Reshaping a nanobody against a DUF5615 protein

The target is a DUF5615 domain-containing protein from Bacteroidota, or possibly one domain of it: MKILLDENLPKQLKIDFGTDYYVKTVRDMDWLGKKNGELLGLIVFNGFDYFITIDKNLRHQQNLDRIELKIFLLLAVNNRRESLQVLVDKIKNKIKEGNLQKINEIS

The starting binder was a nanobody of 119 residues, numbered sequentially rather than by an antibody scheme: QVQLVESGGGLVQAGGSLRLSCAASGSIFSIDLMGWYRQAPGKQRELVAAILDDGYTAYADSVKGRFTISRDNAKNTVYLQMNSLKPGDTAVYYCNLREAGPRREYNYWGQGTQVTVSS

Structure prediction before any mutation:
Amino acid sequence: MKILLDENLPKQLKIDFGTDYYVKTVRDMDWLGKKNGELLGLIVFNGFDYFITIDKNLRHQQNLDRIELKIFLLLAVNNRRESLQVLVDKIKNKIKEGNLQKINEIS
Amino acid sequence: QVQLVESGGGLVQAGGSLRLSCAASGSIFSIDLMGWYRQAPGKQRELVAAILDDGYTAYADSVKGRFTISRDNAKNTVYLQMNSLKPGDTAVYYCNLREAGPRREYNYWGQGTQVTVSS
Repeated sequence: MKILLDENLPKQLKIDFGTDYYVKTVRDMDWLGKKNGELLGLIVFNGFDYFITIDKNLRHQQNLDRIELKIFLLLAVNNRRESLQVLVDKIKNKIKEGNLQKINEIS
Repeated sequence: QVQLVESGGGLVQAGGSLRLSCAASGSIFSIDLMGWYRQAPGKQRELVAAILDDGYTAYADSVKGRFTISRDNAKNTVYLQMNSLKPGDTAVYYCNLREAGPRREYNYWGQGTQVTVSS
């Protein structure tokens, strides 16, 4: 399964996802500075199954229902790895359960 | 094509030290994550330590302060210095290297090296 981490997430979360996931960052893909619809299009075109972000504005992005992408919106006090790593465990559990919405808020 | 060779395992008394090495042979473009995992009999494989290409390190709680991970990017080699060893550290230790790149997703595993800590 392929996961993209948004540019404002710590790349250290690659450690927390473990070895069962292909995890790339926006920086790894050379997609820095791409926003909104362009980024989502690149994510889908490049075959990512999941996109992880803390950007609450994504809720307002149009055309999400028209793409095959599941999004995890992390609700945390900051974007440091120490604050986010417990949420990564919750993401992995949600993926195993298989009952995903288009946008899944994780707190 | 790419093979990982672990070395440095063995039998050691409690309180002793070991240094594990894992070197990649063959063509690798670049490595963004190196790690050590261990598996004791009847248990699942667990993360021991990881190091990113920028030097960030993470450790399992059970080894913090006793183990140190380091990497030599020129040799595509990762090391684990294991101090103050305990019988509970007994396991097969596997190295894991993850190749970087926009369209690269290779995940390389070593064959494992046994570490046995006697009381």

The site spanned a helical face of the target (Lys11, Gln12, Lys14 and Ile15, with Arg81 nearby), a loop at Gly18 and Thr19, and a strand from Tyr22 to Lys24. The nanobody's CDR1 and CDR2 covered the helical face, with Leu33, Ala50, Leu52, Tyr56 and Ala58 gathered around target Ile15. Its framework residues Tyr37 and Trp109 rested on the target loop, and CDR3 reached the strand. All structures and effects described here come from computer prediction, and none was measured.

The first variant combined A58S in CDR2 with P102K in CDR3, and predicted affinity rose. Ser58 kept the alanine's contact with target Ile15 and added a hydrogen bond to target Arg81. Lys102, like the proline, lay against target Met29 and made a backbone hydrogen bond to target Tyr22, but it also formed a salt bridge with target Asp30. Either new polar contact could explain the gain. This became the running best.

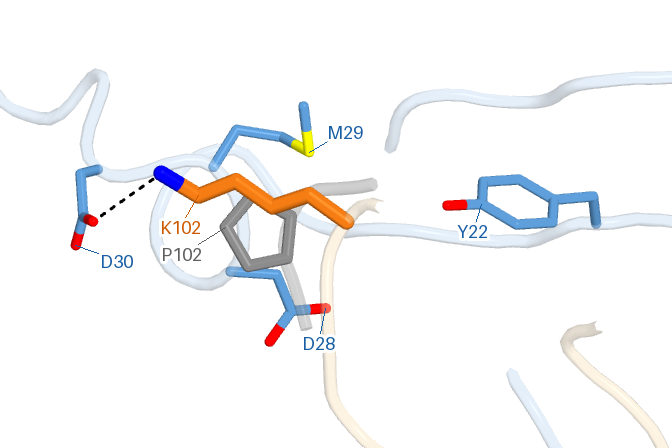
P102K near target Tyr22, Met29 and Asp30, with the old side chain in gray, the new one in orange and target residues in blue. In every panel, a dashed line is a polar contact in that particular model; the discussion ignores those that don't recur across predictions.

Y56D in CDR2 with R98F in CDR3 was predicted to destabilize the complex severely. Tyr56 had packed against target Gln12, Ile15 and Arg81 and hydrogen bonded to that arginine, while Arg98 had bonded to the backbone of target Gly18. Aspartate lacks the ring's broad surface and phenylalanine cannot donate a side-chain hydrogen bond, but no reliable pose emerged to show which mattered.

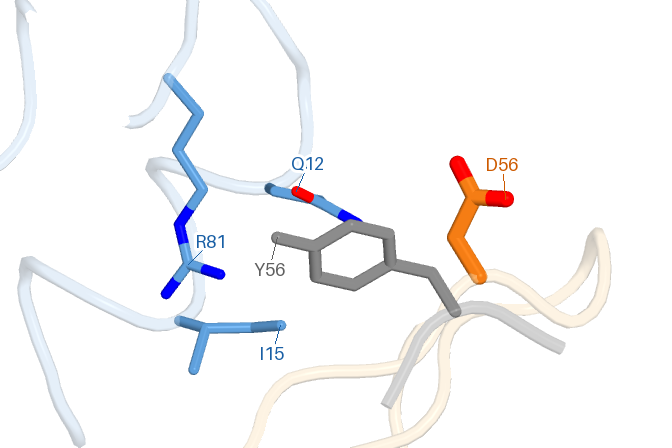
Y56D beside target Gln12, Ile15 and Arg81.

R104M, alone in CDR3, left predicted affinity about level. The arginine had no lasting contact, whereas methionine settled against target Lys2, Lys24 and Phe48. Binder Lys102 lost its backbone bond to target Tyr22, perhaps offsetting the new packing. The change was not kept.

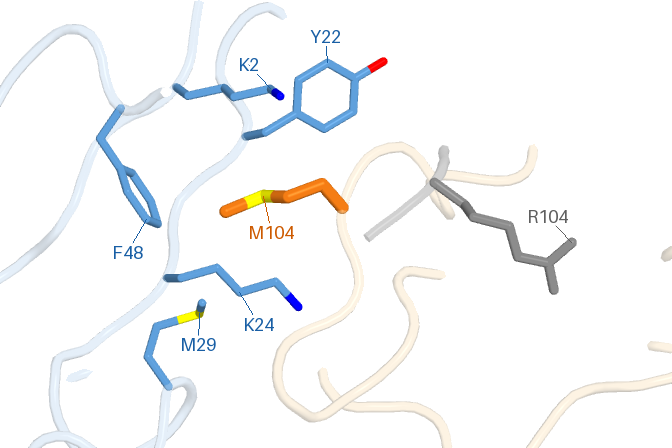
R104M among target Lys2, Lys24 and Phe48, with the old binder overlaid on the new pose.

Pairing Y56D with Y106L in CDR3 underperformed badly in silico, and the nanobody could not be placed with confidence. Tyr106 had made no consistent contact, so suspicion falls on losing Tyr56, although Tyr106 may have supported its own loop.

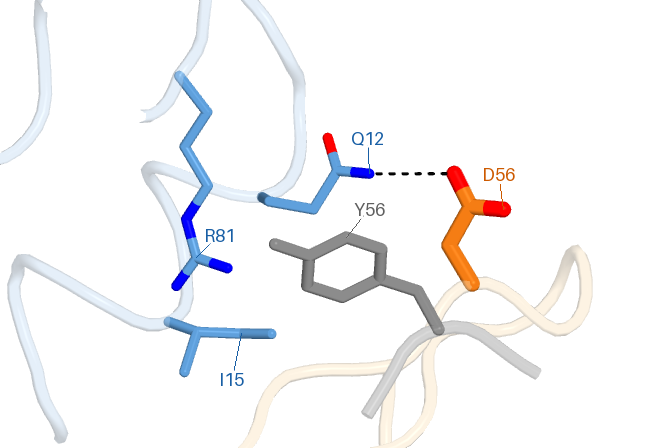
Y56D with target Gln12, Ile15 and Arg81.

With D53F in CDR2 and R103G in CDR3, predicted affinity fell. Asp53 had formed a salt bridge with target Lys11, and phenylalanine found no stable partner. Arg103 had only grazed target Tyr22, while glycine made a backbone hydrogen bond to it. The lost charge pair is a plausible cause, as is a more flexible loop.

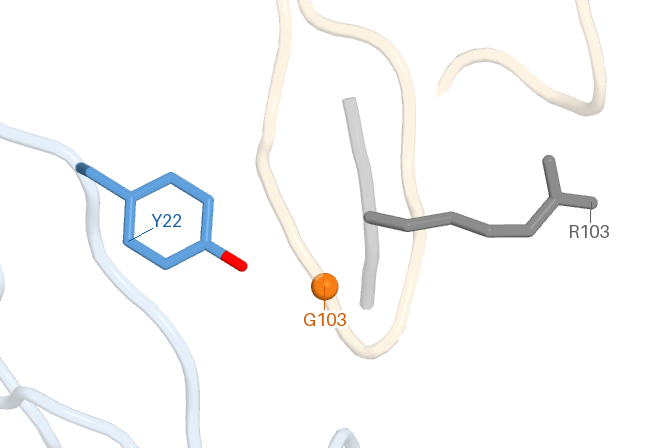
R103G next to target Tyr22.

R104M together with its CDR3 neighbor E105Q was predicted to stabilize the complex. Neither old residue had held a steady contact. Now Met104 made a backbone hydrogen bond to target Lys24, and Gln105 packed on target Tyr22 while bonding to the backbone of target Tyr21 and Val23. A glutamine amide can both donate and accept hydrogen bonds, which suits an exposed strand edge.

Other contacts shifted too. Binder Arg103 bonded to target Asn46 and binder Asn107 met target Thr19, while Arg98 left target Gly18 for the like-charged Lys14, and Lys102 lost its backbone bond. Since R104M alone had been neutral, the gain seems to need Gln105, possibly in concert with the methionine. Both joined the running best.

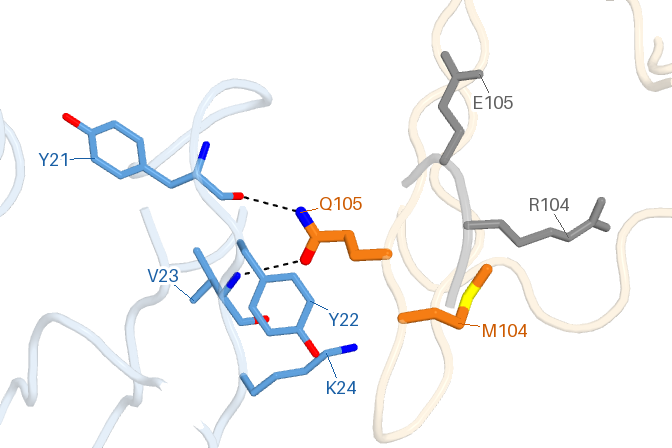
E105Q and R104M along target Tyr21 to Lys24, with the old binder overlaid on the new pose.

D32Q in CDR1 plus K102E in CDR3 sent predicted affinity sharply down. Gln32 still touched target Lys14 but lacked the aspartate's salt bridge. Glu102 made a backbone bond to target Tyr22, yet gave up the lysine's packing on target Met29 and salt bridge with Asp30. With two charge pairs gone at once, neither can take the blame alone.

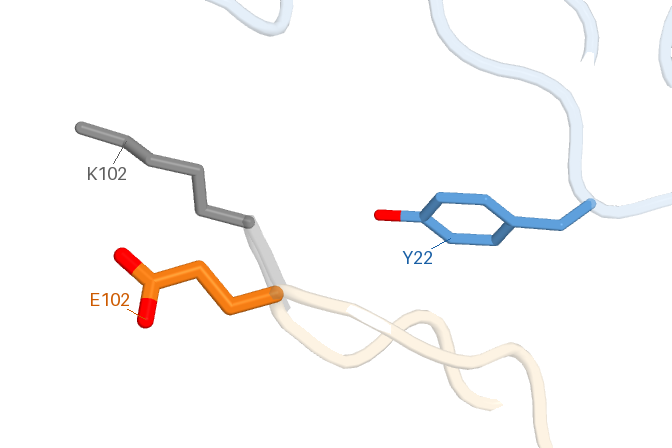
K102E near target Tyr22, with the old binder overlaid on the new pose.

Y56D with S58V, both in CDR2, fell far short of the running best in silico. Asp56 formed a salt bridge with target Lys11 and a hydrogen bond to Gln12, and Val58 packed on target Gln12, Ile15 and Arg81. These contacts apparently could not replace the tyrosine ring and the hydrogen bonds that both old hydroxyls had made to target Arg81.

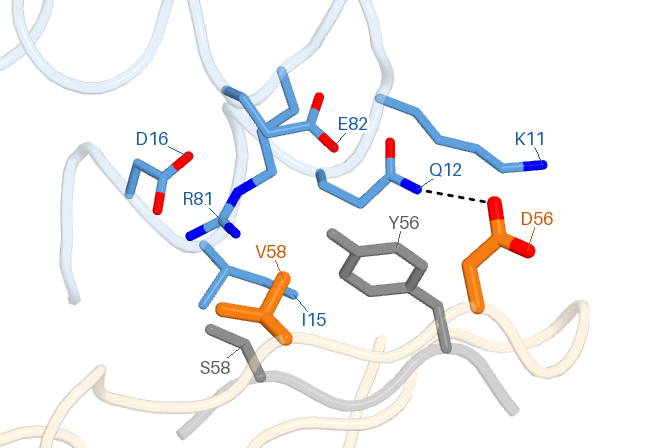
Y56D and S58V around target Lys11, Gln12, Ile15 and Arg81.

The CDR2 changes D54R and Y56L were predicted to destabilize the complex greatly. Asp54 had paired with target Lys11, and arginine put a positive charge beside that lysine instead. Of the tyrosine's partners, Leu56 reached only target Gln12. Repulsion and thinner packing may both have contributed.

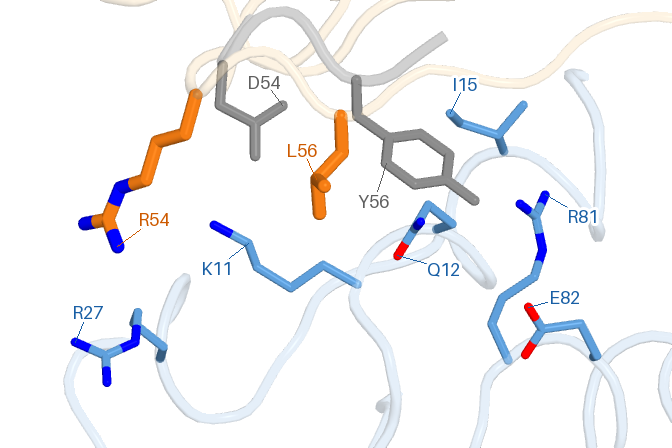
Y56L and D54R facing target Lys11, Gln12, Ile15 and Arg81.

R103H, a lone change in CDR3, outperformed the running best in silico. The arginine's hydrogen bond to target Asn46 disappeared, but His103 and binder Met104 each gained a backbone bond to target Tyr22. The shorter, largely uncharged side chain may let the loop lie closer along the strand. His103 was carried forward.

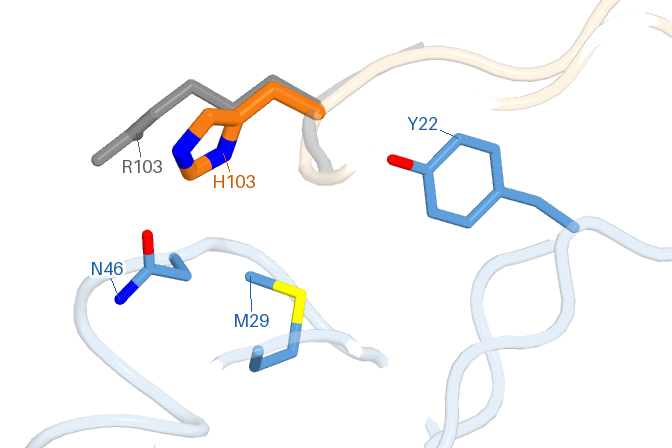
R103H near target Tyr22, Met29 and Asn46.

Predicted affinity hardly moved with G101S in CDR3. Serine preserved the glycine's backbone bond to target Lys24, although binder Met104 lost its bond to target Tyr22. There seems to be room for a small side chain here, but no reward, and glycine stayed.

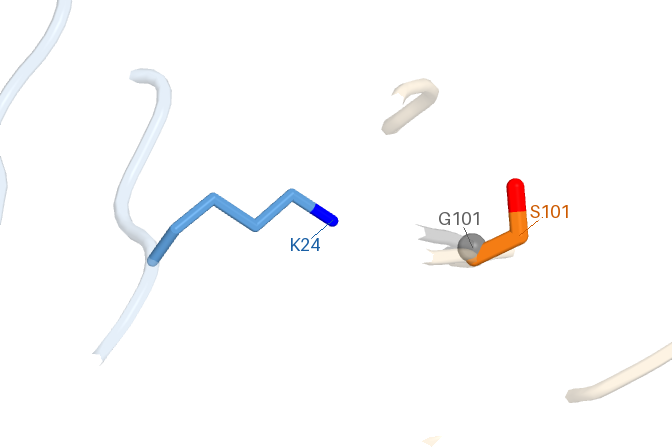
G101S beside target Lys24.

Introducing M104Y and Q105W into CDR3 lowered predicted affinity. Tyr104 held no steady contact, where methionine had backbone bonds to target Tyr22 and Lys24. Trp105 packed on target Lys2 and Tyr22 but lost the glutamine's bonds to the target backbone, and binder His103 let go of the strand as well. The two bulky rings probably disturbed the loop's fit.

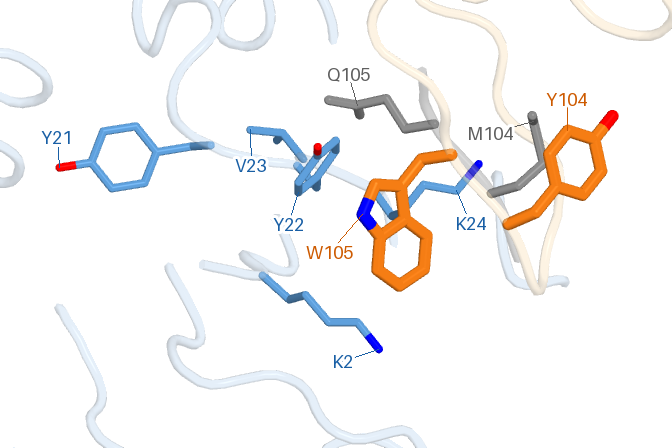
Q105W and M104Y by target Lys2 and the stretch from Tyr21 to Lys24.

L52M in CDR2 with N96D in CDR3 performed about like the running best in silico and was set aside. Methionine, similarly hydrophobic, covered the same target Lys11, Gln12 and Ile15 as leucine. Residue 96 only brushed target Thr19 in either form, and binder Asn107 lost its bond to that threonine's backbone at no evident cost.

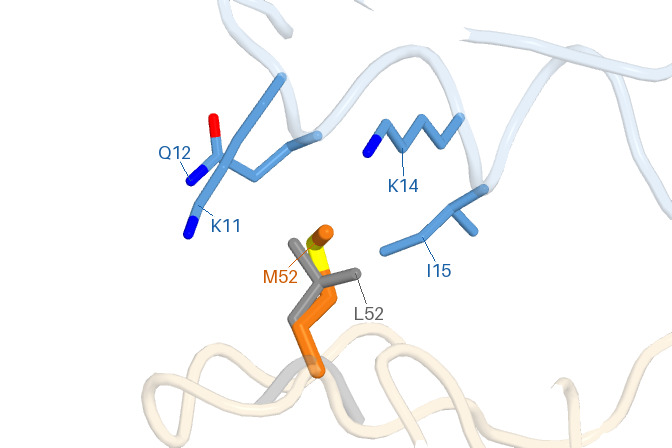
L52M against target Lys11, Gln12 and Ile15.

L33M in CDR1 made little difference to predicted affinity. Methionine took over the leucine's packing on target Ile15, suggesting that either nonpolar side chain serves. A few contacts slipped, including binder Ala50 on target Ile15 and the His103 backbone bond. Leucine was retained.

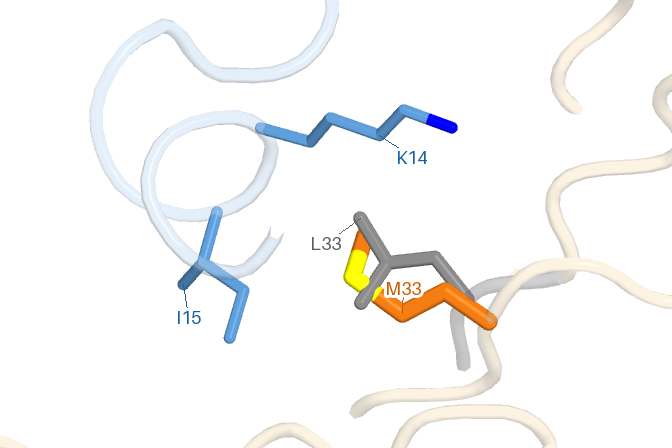
L33M near target Lys14 and Ile15.

For Y56W in CDR2 with K102S in CDR3, predicted affinity dropped steeply, and no trustworthy pose was found. Tryptophan is larger than tyrosine and lacks a hydroxyl for target Arg81, while serine cannot form the lysine's salt bridge with target Asp30. Either could be responsible.

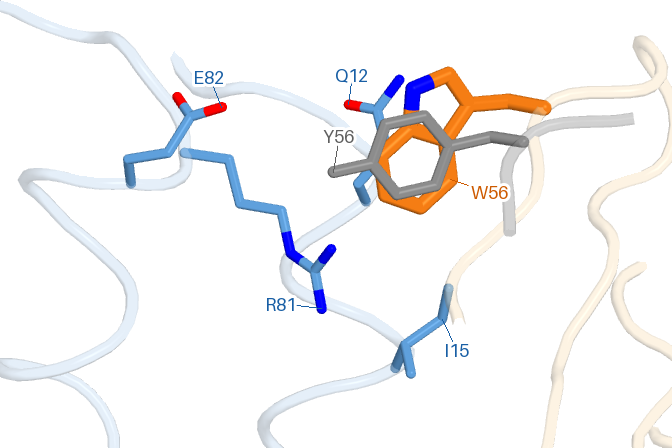
Y56W beside target Gln12, Ile15 and Arg81.

L52H in CDR2 and H103V in CDR3 were together predicted to be strongly destabilizing, leaving the pose uncertain. Histidine put a polar ring where leucine had packed on target Lys11, Gln12 and Ile15. Branched valine might have upset the backbone bond from His103 to target Tyr22, but both explanations are conjecture.

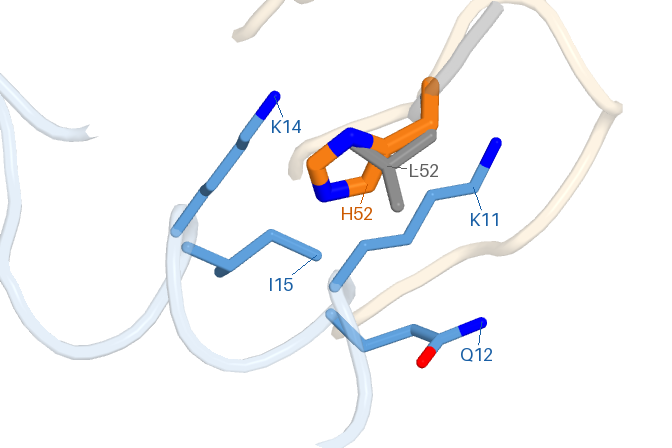
L52H near target Lys11, Gln12 and Ile15, with the variant overlaid on the earlier design's pose.

Combining L33M with N107S in CDR3 neither raised nor lowered predicted affinity appreciably. Met33 again lay on target Ile15. Ser107 scarcely reached target Thr19, where asparagine had both packed and hydrogen bonded, so that contact appears dispensable. Neither change was adopted.

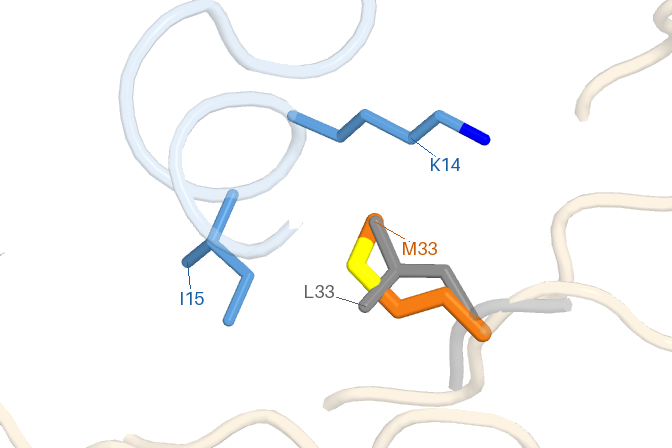
L33M with target Lys14 and Ile15.

E99M and H103T, both in CDR3, underperformed by a wide margin in silico. Residue 99 had no steady target contact before or after. Thr103 only skimmed target Lys2 and Tyr22, losing the histidine's backbone bond. Binder Met104 lost both its strand bonds and Gln105 its bond to target Val23, while Gly101 and Lys102 bonded to target Tyr22 instead. The loop seems to have shifted along the strand, though either change could have moved it.

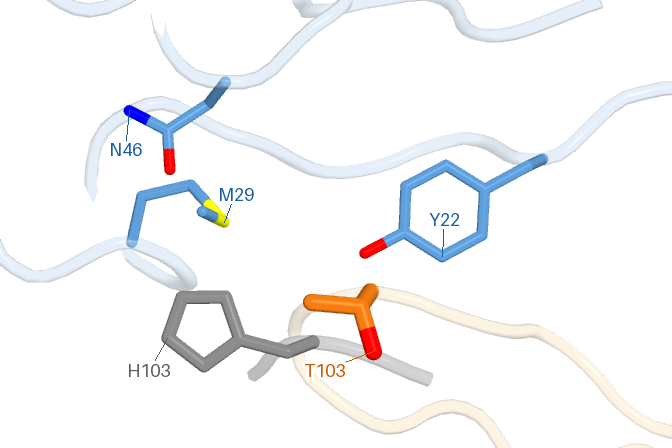
H103T near target Tyr22, Met29 and Asn46.

The best design overall carried A58S, P102K, R103H, R104M and E105Q. It far outperformed the start in silico, and its interface was predicted with confidence: QVQLVESGGGLVQAGGSLRLSCAASGSIFSIDLMGWYRQAPGKQRELVAAILDDGYTSYADSVKGRFTISRDNAKNTVYLQMNSLKPGDTAVYYCNLREAGKHMQYNYWGQGTQVTVSS

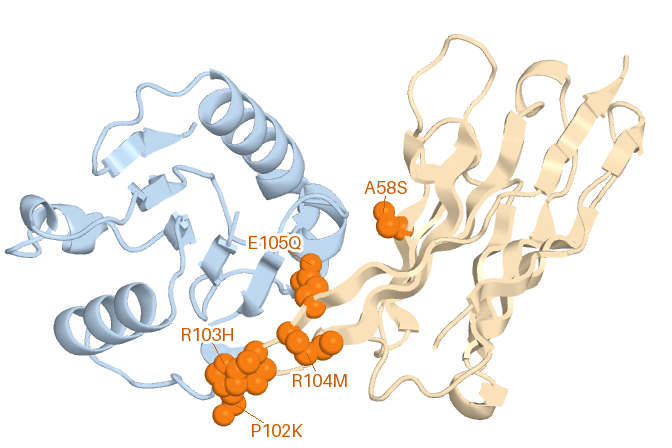
The final complex, with the target in pale blue, the binder in pale orange and the side chains that differ from the start as orange spheres.

On the helical face, the predictions favor nonpolar cover for target Ile15, with leucine or methionine at binder positions 33 and 52. They favor Tyr56 spanning target Gln12, Ile15 and Arg81, with a small hydroxyl-bearing Ser58 beside it. Every variant that replaced Tyr56 did far worse, although each carried a second change. Charges are best kept complementary: binder Asp32 for target Lys14, Asp53 and Asp54 for target Lys11, and Lys102 for target Asp30.

Along the target strand, the predictions favor a CDR3 that hydrogen bonds through the backbone of Gly101, His103 and Met104, with the Gln105 amide reaching the target's main chain. Positions 96, 101 and 107 tolerated modest changes. The things to avoid, judging from paired changes, are removing or reversing the matched charges, placing a polar ring at 52, putting valine or threonine at 103, and crowding 104 and 105 with large aromatic side chains.